User: Two sequences to start. Can you show me what makes a design better here?
Target, TrkA domain protein from Actinocatenispora sera: MHTTRTTVLGVGALYDCQTRDGHHLRVVSEHRGARQLILYAASDRHDAPEKLTVRLAADEADQLADLLRSGSLPDRVAALERRLAALASAERHT
Starting binder, a nanobody: QVQLQESGGGLVQAGGSLRLSCAASGNISSIEFIGWYRQAPGKEREFVAAISWYADTFYADSVKGRFTISRDNAKNTVYLQMNSLKPEDTAVYYCASNDGDYWGQGTQVTVSS

A model of the two together, with the target as the first chain:
Amino acid sequence: MHTTRTTVLGVGALYDCQTRDGHHLRVVSEHRGARQLILYAASDRHDAPEKLTVRLAADEADQLADLLRSGSLPDRVAALERRLAALASAERHT
Amino acid sequence: QVQLQESGGGLVQAGGSLRLSCAASGNISSIEFIGWYRQAPGKEREFVAAISWYADTFYADSVKGRFTISRDNAKNTVYLQMNSLKPEDTAVYYCASNDGDYWGQGTQVTVSS
Repeated sequence: MHTTRTTVLGVGALYDCQTRDGHHLRVVSEHRGARQLILYAASDRHDAPEKLTVRLAADEADQLADLLRSGSLPDRVAALERRLAALASAERHT
Repeated sequence: QVQLQESGGGLVQAGGSLRLSCAASGNISSIEFIGWYRQAPGKEREFVAAISWYADTFYADSVKGRFTISRDNAKNTVYLQMNSLKPEDTAVYYCASNDGDYWGQGTQVTVSS
């Protein structure tokens, strides 16, 4: 995913995201912890696409982030341990 | 270089309306956001509203439901429609780009009770 970051004075950080399939979305990280998720409809025009905006409280955004993760914290730790072991094995064979 | 110029300020009674304009000129392709900021005497400058090139809008809590920011990209102009004005809205209103790189000269808004 190609991501660029812009500071918006008085609002927070804006992340402009392009997925590999060409989907366009923005995440706004507000100073007080709320986030906005902005999804743009596919369009031949760049200047005024249809969009859907959802504003999430800080805790709602954290819950959504957990839903987007591909596993629980214990499962992710186990996956990282497997990756580290694979990397260590690859280095020994190179 | 970008130049920003505000207009539309003035004196209005409480409950009234004003529309501010911010005209952008120069290398405007470099600005993604234009925002409105205000400063009352003896107070710090505060955020009011911002709009992106894609018309994503952001508002301070104190103005939500009363102020509307809009953009005419063909005219390179951003508008702030201010309704239900209160004496506490009295300030100099500035428009500014993105992260504050470019600022207008300011326009006075005075709301009498």

Model: Yes, with one caution: structures and binding effects alike are computed estimates, and only experiments could confirm them. Residues are numbered sequentially along each chain.

The modelled site is a strand surface on the target. Val8, Val11 and Val28 form a greasy patch, Arg26 and Lys51 supply positive charge, and Leu9 offers its backbone. The binder's CDR2 loop does much of the work: Phe58 covers Val11 and Val28, Asp56 pairs with Arg26 and Lys51, and Tyr54 lies over Arg26, Tyr40 and Pro49. CDR1 adds Glu32 and Phe33, CDR3 adds Asn98 and Asp99, and framework residues Tyr37, Phe47 and Trp103 press near Leu9, Gly10 and Val11. A swap joins the baseline only if binding is predicted to improve.

User: Hey, Ala50→Asn + Phe58→Glu: good idea or bad idea for binding? Both sit in CDR2. Ala50 only grazes target Val8, while Phe58 packs against target Val11, Val28 and Gln36.

Model: Bad idea, by the prediction; binding drops sharply. The model gives no trustworthy pose, so the new contacts are unknown. A likely factor is Glu58, which puts a charge where a greasy ring covered two valines, but the pair was tried together.

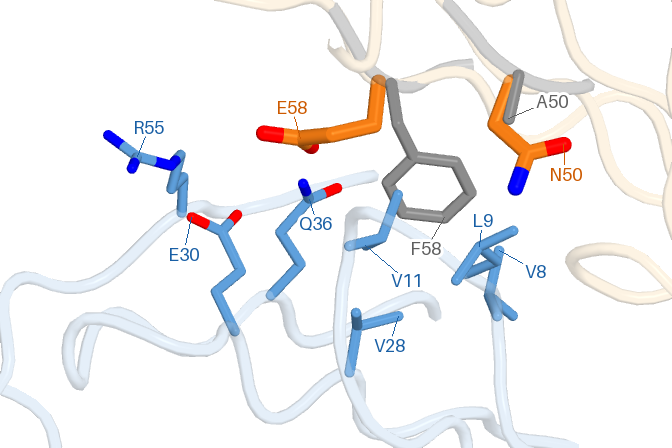
Phe58→Glu and Ala50→Asn laid onto the earlier pose, near target Val8, Val11, Val28 and Gln36, with old side chains gray, new ones orange and target residues blue. These views use one predicted model apiece and draw its polar contacts as dashes; the text follows the consensus of the predictions, so the two can differ.

User: Does Asp56→His in CDR2 compromise binding relative to the baseline? Asp56 forms salt bridges with target Arg26 and Lys51, hydrogen-bonds to Tyr40 and packs on Ile38.

Model: Yes, it is predicted to compromise it. No reliable pose emerges for His56. As a lone swap, this one points straight at the position: His probably fails because it lacks the negative charge that both basic residues pair with.

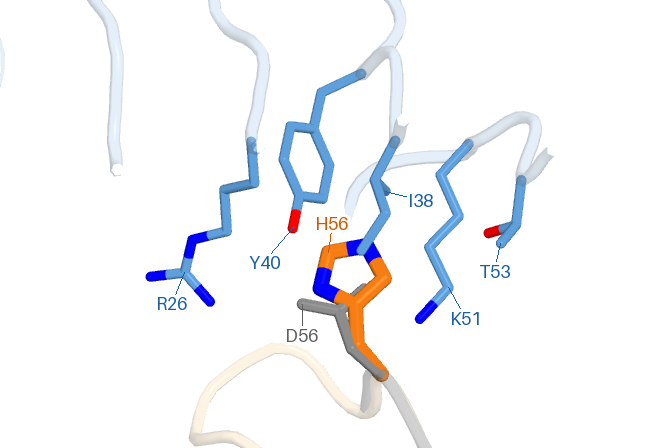
Asp56→His laid onto the earlier pose, near target Arg26, Ile38, Tyr40 and Lys51.

User: When comparing with the baseline, could you kindly tell me if Asp56→Val + Asp99→Glu improves binding? Asp56 has the contacts you just described, and Asp99, in CDR3, packs on target Thr7.

Model: No, binding is predicted to decline. The new arrangement can't be read with confidence. Val56 is uncharged, so losing the salt bridges is a plausible cause, though Glu99 may contribute.

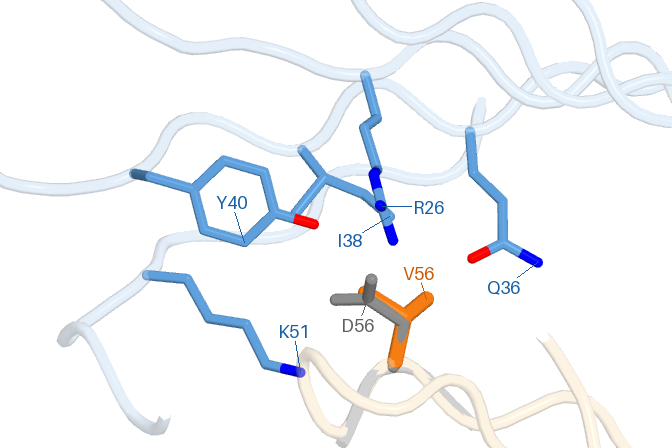
Asp56→Val laid onto the earlier pose, near target Arg26, Ile38, Tyr40 and Lys51.

User: Tell me plainly whether Glu32→Asn + Ile34→Met + Ser52→Asp + Ala55→Gly helps or harms binding. In CDR1, Glu32 has a salt bridge with target Arg26 and Ile34 has no steady contact. In CDR2, Ser52 skims Arg26 and the backbone of Ala55 hydrogen-bonds to Lys51.

Model: Harms, according to the model. It offers no dependable pose to inspect. Asn32 cannot keep a salt bridge, which may matter, but four swaps at once leave the blame unassigned.

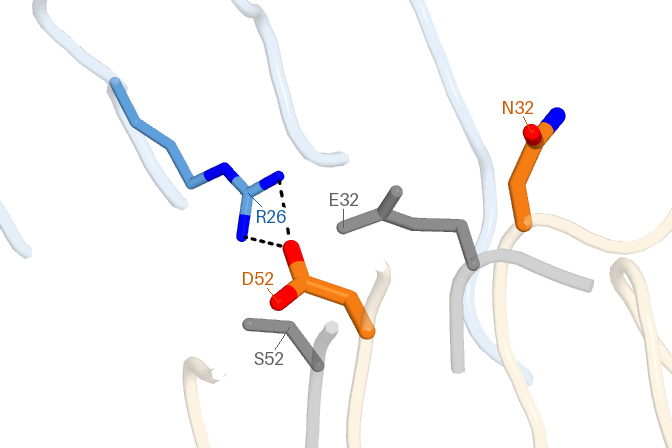
Ser52→Asp and Glu32→Asn near target Arg26.

User: Imagine a version that differs from the baseline only by Ser52→Glu + Ala55→Trp + Asp56→Ile + Asp99→Ile. How would its affinity compare? The old residues touch Arg26 lightly, Lys51 through the backbone, the Arg26–Lys51 pair by charge, and Thr7, in that order.

Model: Much lower predicted affinity than the baseline. The pose is too uncertain to list new contacts. Ile56, like Val56, has no charge for Arg26 and Lys51; that fits the drop without proving which swap drives it.

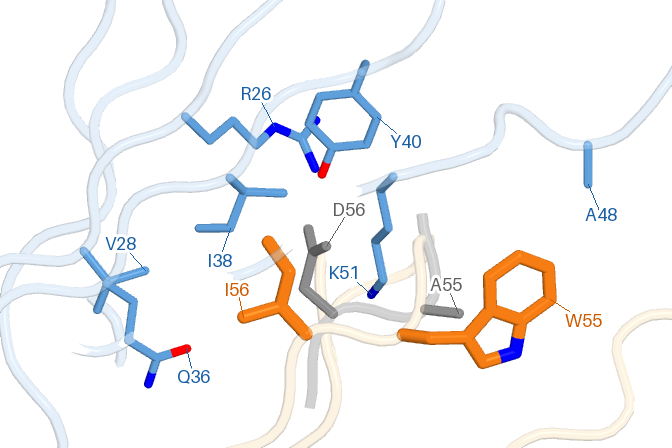
Asp56→Ile and Ala55→Trp near target Arg26, Ile38, Tyr40 and Lys51.

User: Does Asp99→Thr make the association less stable? This is the CDR3 residue that packs on target Thr7.

Model: No, predicted stability is about the same, so the baseline stays as it is. Thr99 makes only light contact with Thr7. Little seems to depend on the charge of this side chain.

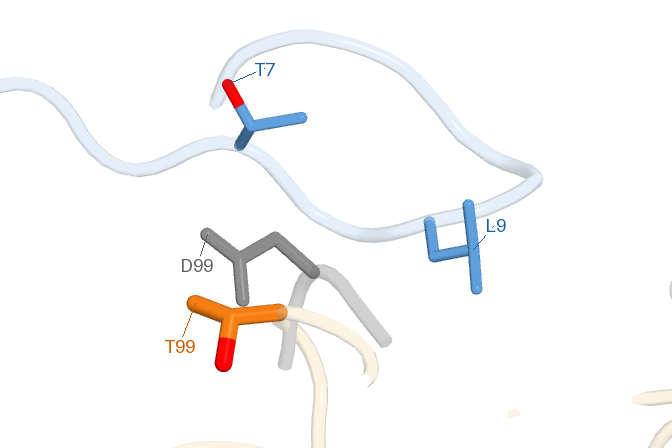
Asp99→Thr near target Thr7 and Leu9.

User: Hey, Phe58→Gly: good idea or bad idea? It removes the CDR2 ring that packs on target Val11, Val28 and Gln36.

Model: Bad idea; predicted binding falls a long way. The model is unsure of the resulting pose. With no other change involved, the loss belongs to position 58, and the simplest reading is that glycine has no side chain to cover the valines.

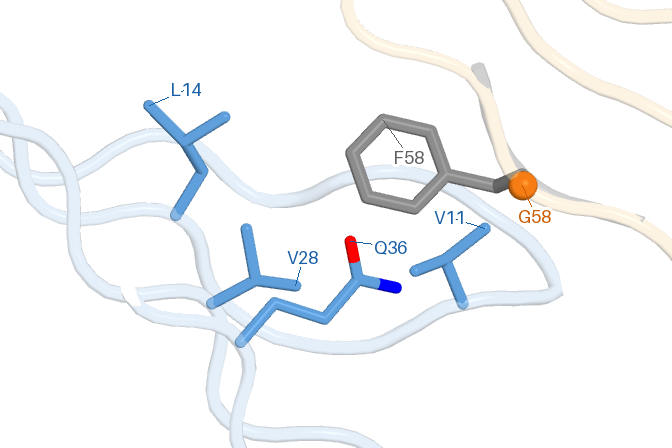
Phe58→Gly laid onto the earlier pose, near target Val11, Leu14, Val28 and Gln36.

User: Does Phe33→Trp + Tyr54→Leu + Phe58→Tyr + Gly100→Ser compromise binding? Phe33 in CDR1 packs on target Val8 and Leu14. Tyr54 packs on His24, Arg26, Tyr40 and Pro49, with a backbone hydrogen bond to Lys51. Phe58 covers its valines, and Gly100 in CDR3 brushes Leu9.

Model: No, it is predicted to match the baseline, which stays unchanged. Trp33 still packs on Val8 and its side chain hydrogen-bonds to the backbone of Thr7. Leu54 keeps only Tyr40 and Pro49, Tyr58 keeps all of Phe58's contacts, and Ser100 has no steady one. Nearby, Glu32 trades its Arg26 salt bridge for contact with Thr6, while Ser52 gains a hydrogen bond to Arg26. Gains and losses may simply offset.

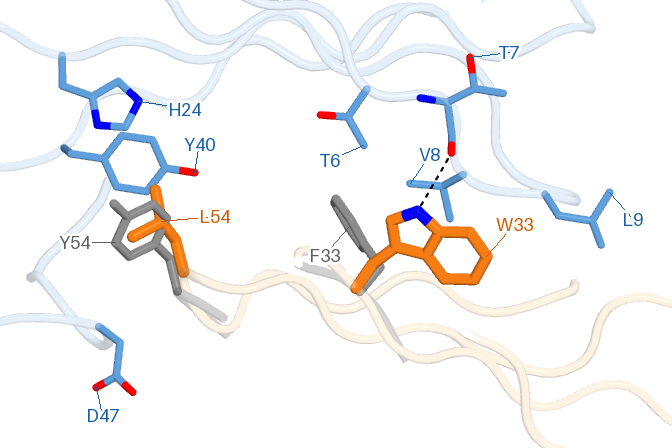
Tyr54→Leu and Phe33→Trp near target Thr7, Val8, His24, Tyr40 and Asp47.

User: Could you kindly tell me if Phe33→Tyr + Ala50→Asn improves binding over the baseline? Phe33 packs on target Val8 and Leu14, and Ala50 grazes Val8.

Model: No, binding is predicted to decline steeply, with no pose worth trusting. Both swaps add polar groups beside a greasy patch, a plausible cost. Asn50 also featured in the first trial's large drop, but never alone.

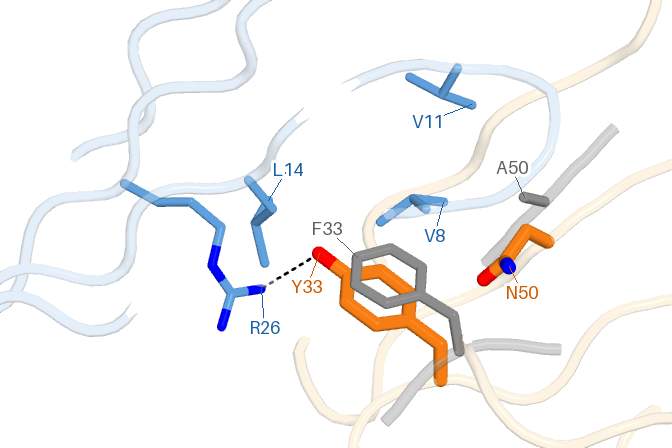
Phe33→Tyr and Ala50→Asn near target Val8, Val11, Leu14 and Arg26.

User: Tell me plainly whether Ser52→Asp + Tyr54→Phe + Phe58→Tyr + Asn98→Asp helps or harms. Ser52 skims target Arg26, Tyr54 and Phe58 pack as before, and Asn98 in CDR3 shares a backbone-to-backbone hydrogen bond with Leu9.

Model: Harms, the prediction says. The new contacts remain unresolved. Positions 54 and 58 both stay aromatic, so lost aromaticity is not the explanation, and nothing here isolates the real one.

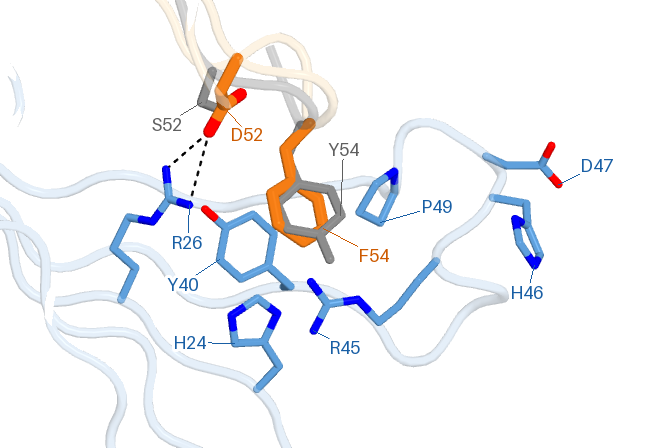
Tyr54→Phe and Ser52→Asp near target His24, Arg26, Tyr40 and Pro49.

User: Imagine a version that differs from the baseline only by Glu32→Lys + Trp53→Asn. How would its affinity compare? Glu32 in CDR1 has its salt bridge with target Arg26, and Trp53 in CDR2 barely meets Asp47.

Model: Higher predicted affinity, so both swaps enter the baseline. Lys32 forms a salt bridge with target Asp16, hydrogen-bonds to Thr4 and packs on Thr6. Asn53 hydrogen-bonds to Arg26, and Asp99 gains a backbone-to-backbone hydrogen bond with Thr7. Lysine's positive charge suits Asp16, though the two swaps' shares can't be separated.

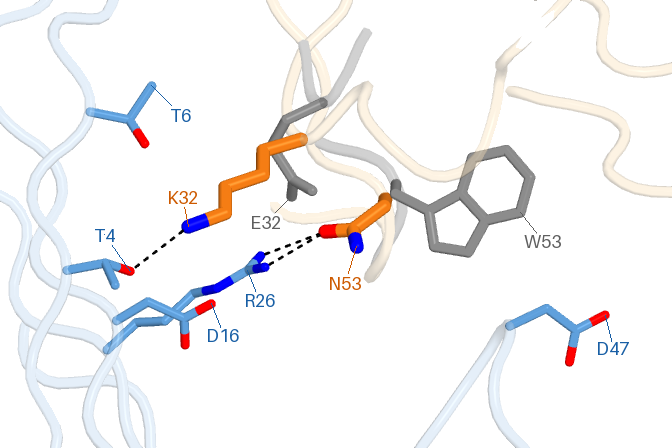
Glu32→Lys and Trp53→Asn near target Thr4, Thr6, Asp16 and Arg26.

User: On this new baseline, does Tyr54→Gln + Asp56→Ser make the association less stable? Tyr54 packs on target His24, Arg26, Tyr40 and Pro49. Asp56 holds its salt bridges with Arg26 and Lys51.

Model: Yes, much less stable, by prediction. The pose is not clear enough to describe. Ser56 is polar but uncharged, so it cannot replace the salt bridges; Gln54 also gives up an aromatic ring, and either could contribute.

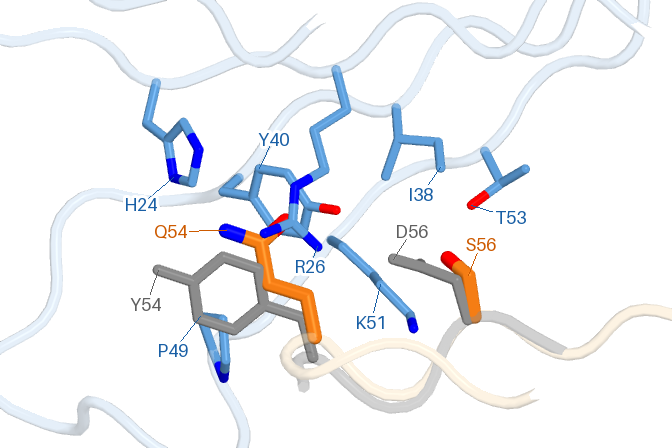
Tyr54→Gln and Asp56→Ser laid onto the earlier pose, near target Arg26, Tyr40, Pro49 and Lys51.

User: Hey, Phe33→Met: good idea or bad idea? The CDR1 ring packs on target Val8 and Leu14.

Model: Good idea; predicted affinity rises, and Met33 joins the baseline. It still packs on Val8 but no longer on Leu14. Met stays nonpolar, which suits Val8, yet the contacts don't explain why it beats Phe.

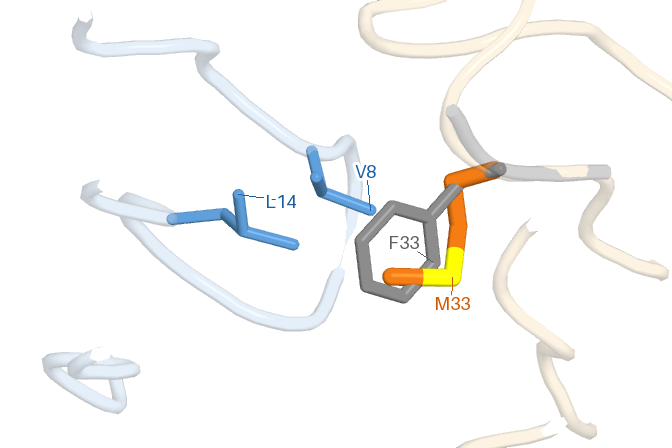
Phe33→Met near target Val8 and Leu14.

User: Does Phe58→Gly compromise binding now that the baseline has changed? Phe58 still packs on target Val11, Val28 and Gln36.

Model: Yes, severely, the model predicts, again without a settled pose. The same swap fares just as poorly in both backgrounds, which strengthens the inference that the patch needs a side chain over it.

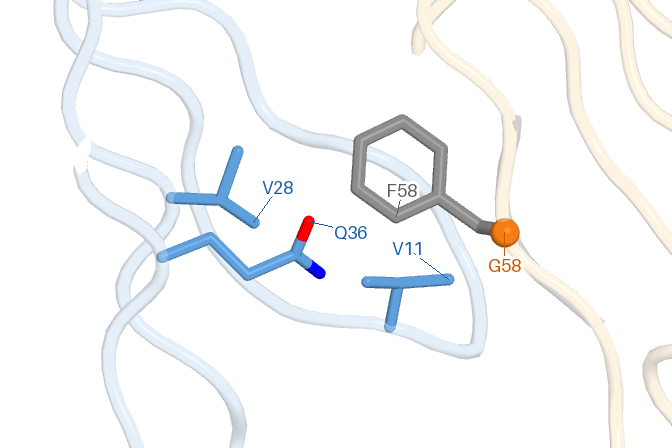
Phe58→Gly near target Val11, Val28 and Gln36.

User: Could you kindly tell me if Ala50→Tyr + Tyr54→Trp improves binding? Ala50 now grazes target Val11, and Tyr54 packs on Arg26, Tyr40 and Pro49 with its backbone bonded to Lys51.

Model: No, a large decline is predicted. Yet Tyr50 packs on Val8 and Val11, and Trp54 keeps the old contacts and adds His24. Elsewhere, Phe58 leaves Val28 for Glu30, and Asp99 loses its backbone bond with Thr7. Tyr50's bulk may disturb its neighbours, so added contacts need not mean better binding.

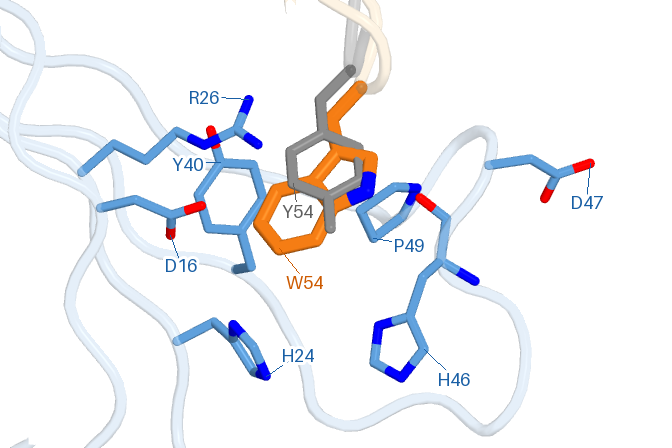
Tyr54→Trp near target His24, Arg26, Tyr40 and Pro49.

User: Tell me plainly whether Asp56→Tyr helps or harms. Asp56 still pairs with target Arg26 and Lys51 and hydrogen-bonds to Tyr40.

Model: Harms, and badly, by the prediction. Tyr56's contacts can't be assigned. Tyrosine is large and can hydrogen-bond, but it lacks aspartate's negative charge, probably the feature that counts.

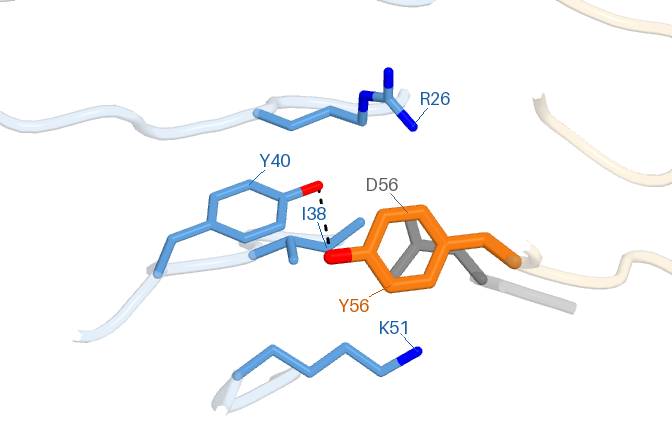
Asp56→Tyr near target Arg26, Ile38, Tyr40 and Lys51.

User: Imagine a version that differs from the baseline only by Ile28→Thr + Met33→Ala + Asn53→Asp + Ala55→Gly. How would its affinity compare? Ile28 in CDR1 has no steady contact, Met33 packs on target Val8, Asn53 hydrogen-bonds to Arg26, and Ala55's backbone bonds to Lys51.

Model: Higher predicted affinity, and all four are carried forward. Asp53 makes a salt bridge with Arg26, Ala33 still packs on Val8, Gly55 keeps the backbone bond, and Thr28 touches nothing steadily. Asn98 now packs on Val8 and its side chain hydrogen-bonds to Thr7's backbone, while Asp99 lets go of Thr7. Lys32 ends up near Arg26, an unfavourable like charge. Asp53's charge plausibly helps, but the bundle hides each share.

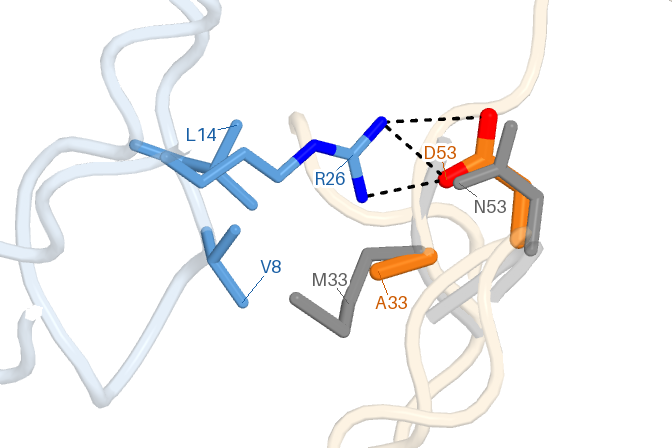
Asn53→Asp and Met33→Ala near target Val8, Leu14 and Arg26.

User: Does Asp53→Thr + Gly55→Leu + Phe58→Leu + Gly100→Trp make the association less stable? Asp53 pairs with target Arg26, Gly55 bonds to Lys51 through its backbone, Phe58 covers the valines, and Gly100 brushes Leu9.

Model: Yes, far less stable, the model expects, and it finds no firm pose. Thr53 gives up the charge facing Arg26, and Leu58 is greasy but not aromatic. Either could matter; the bundle can't say.

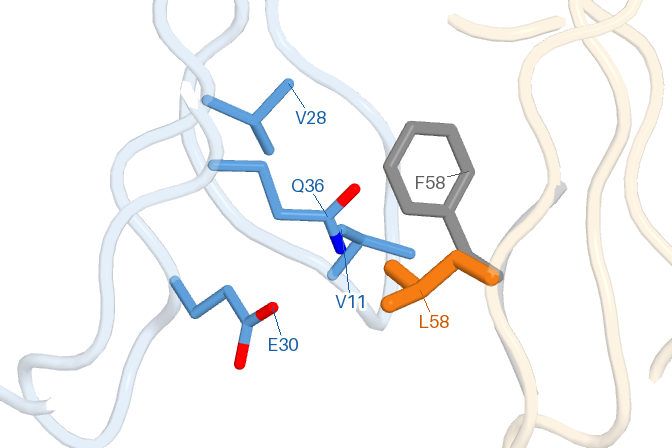
Phe58→Leu laid onto the earlier pose, near target Val11, Val28 and Gln36.

User: So which design stands as the best?

Model: The one carrying Thr28, Lys32, Ala33, Asp53 and Gly55. It is predicted to bind far better than the start, with moderate confidence in its modelled interface.
Final binder: QVQLQESGGGLVQAGGSLRLSCAASGNTSSIKAIGWYRQAPGKEREFVAAISDYGDTFYADSVKGRFTISRDNAKNTVYLQMNSLKPEDTAVYYCASNDGDYWGQGTQVTVSS

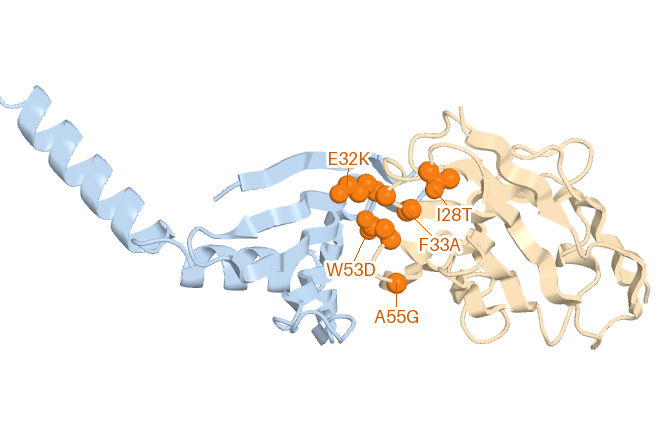
The whole final complex, target pale blue and binder pale orange, with side chains that differ from the start as orange spheres.

User: What does this target want from a binder?

Model: The predictions favor a negative charge at 56 above all. Asp56 serves Arg26 and Lys51, and His, Val, Ile, Ser and Tyr all do worse there, with His and Tyr tested alone. They also favor an aromatic ring at 58 over Val11 and Val28. Gly fails alone twice, Glu and Leu fail in bundles, and Tyr gives mixed results in bundles.

At 33, a modest nonpolar side chain against Val8 looks best: Met helps alone, and Ala comes with a gain in a bundle. Lys32 facing Asp16 and Asp53 facing Arg26 look promising, though neither is isolated. Keep 50 small, since Asn and Tyr there accompany large losses, always with other swaps. Tyr54 is a sensible default, as no replacement beats it, but none is tested alone. Gly55 appears in both a losing and a winning bundle, so its own effect is open. Position 99 tolerates Thr.

Avoid stripping charge from 56 or the ring from 58, and don't judge a swap by its contact list alone.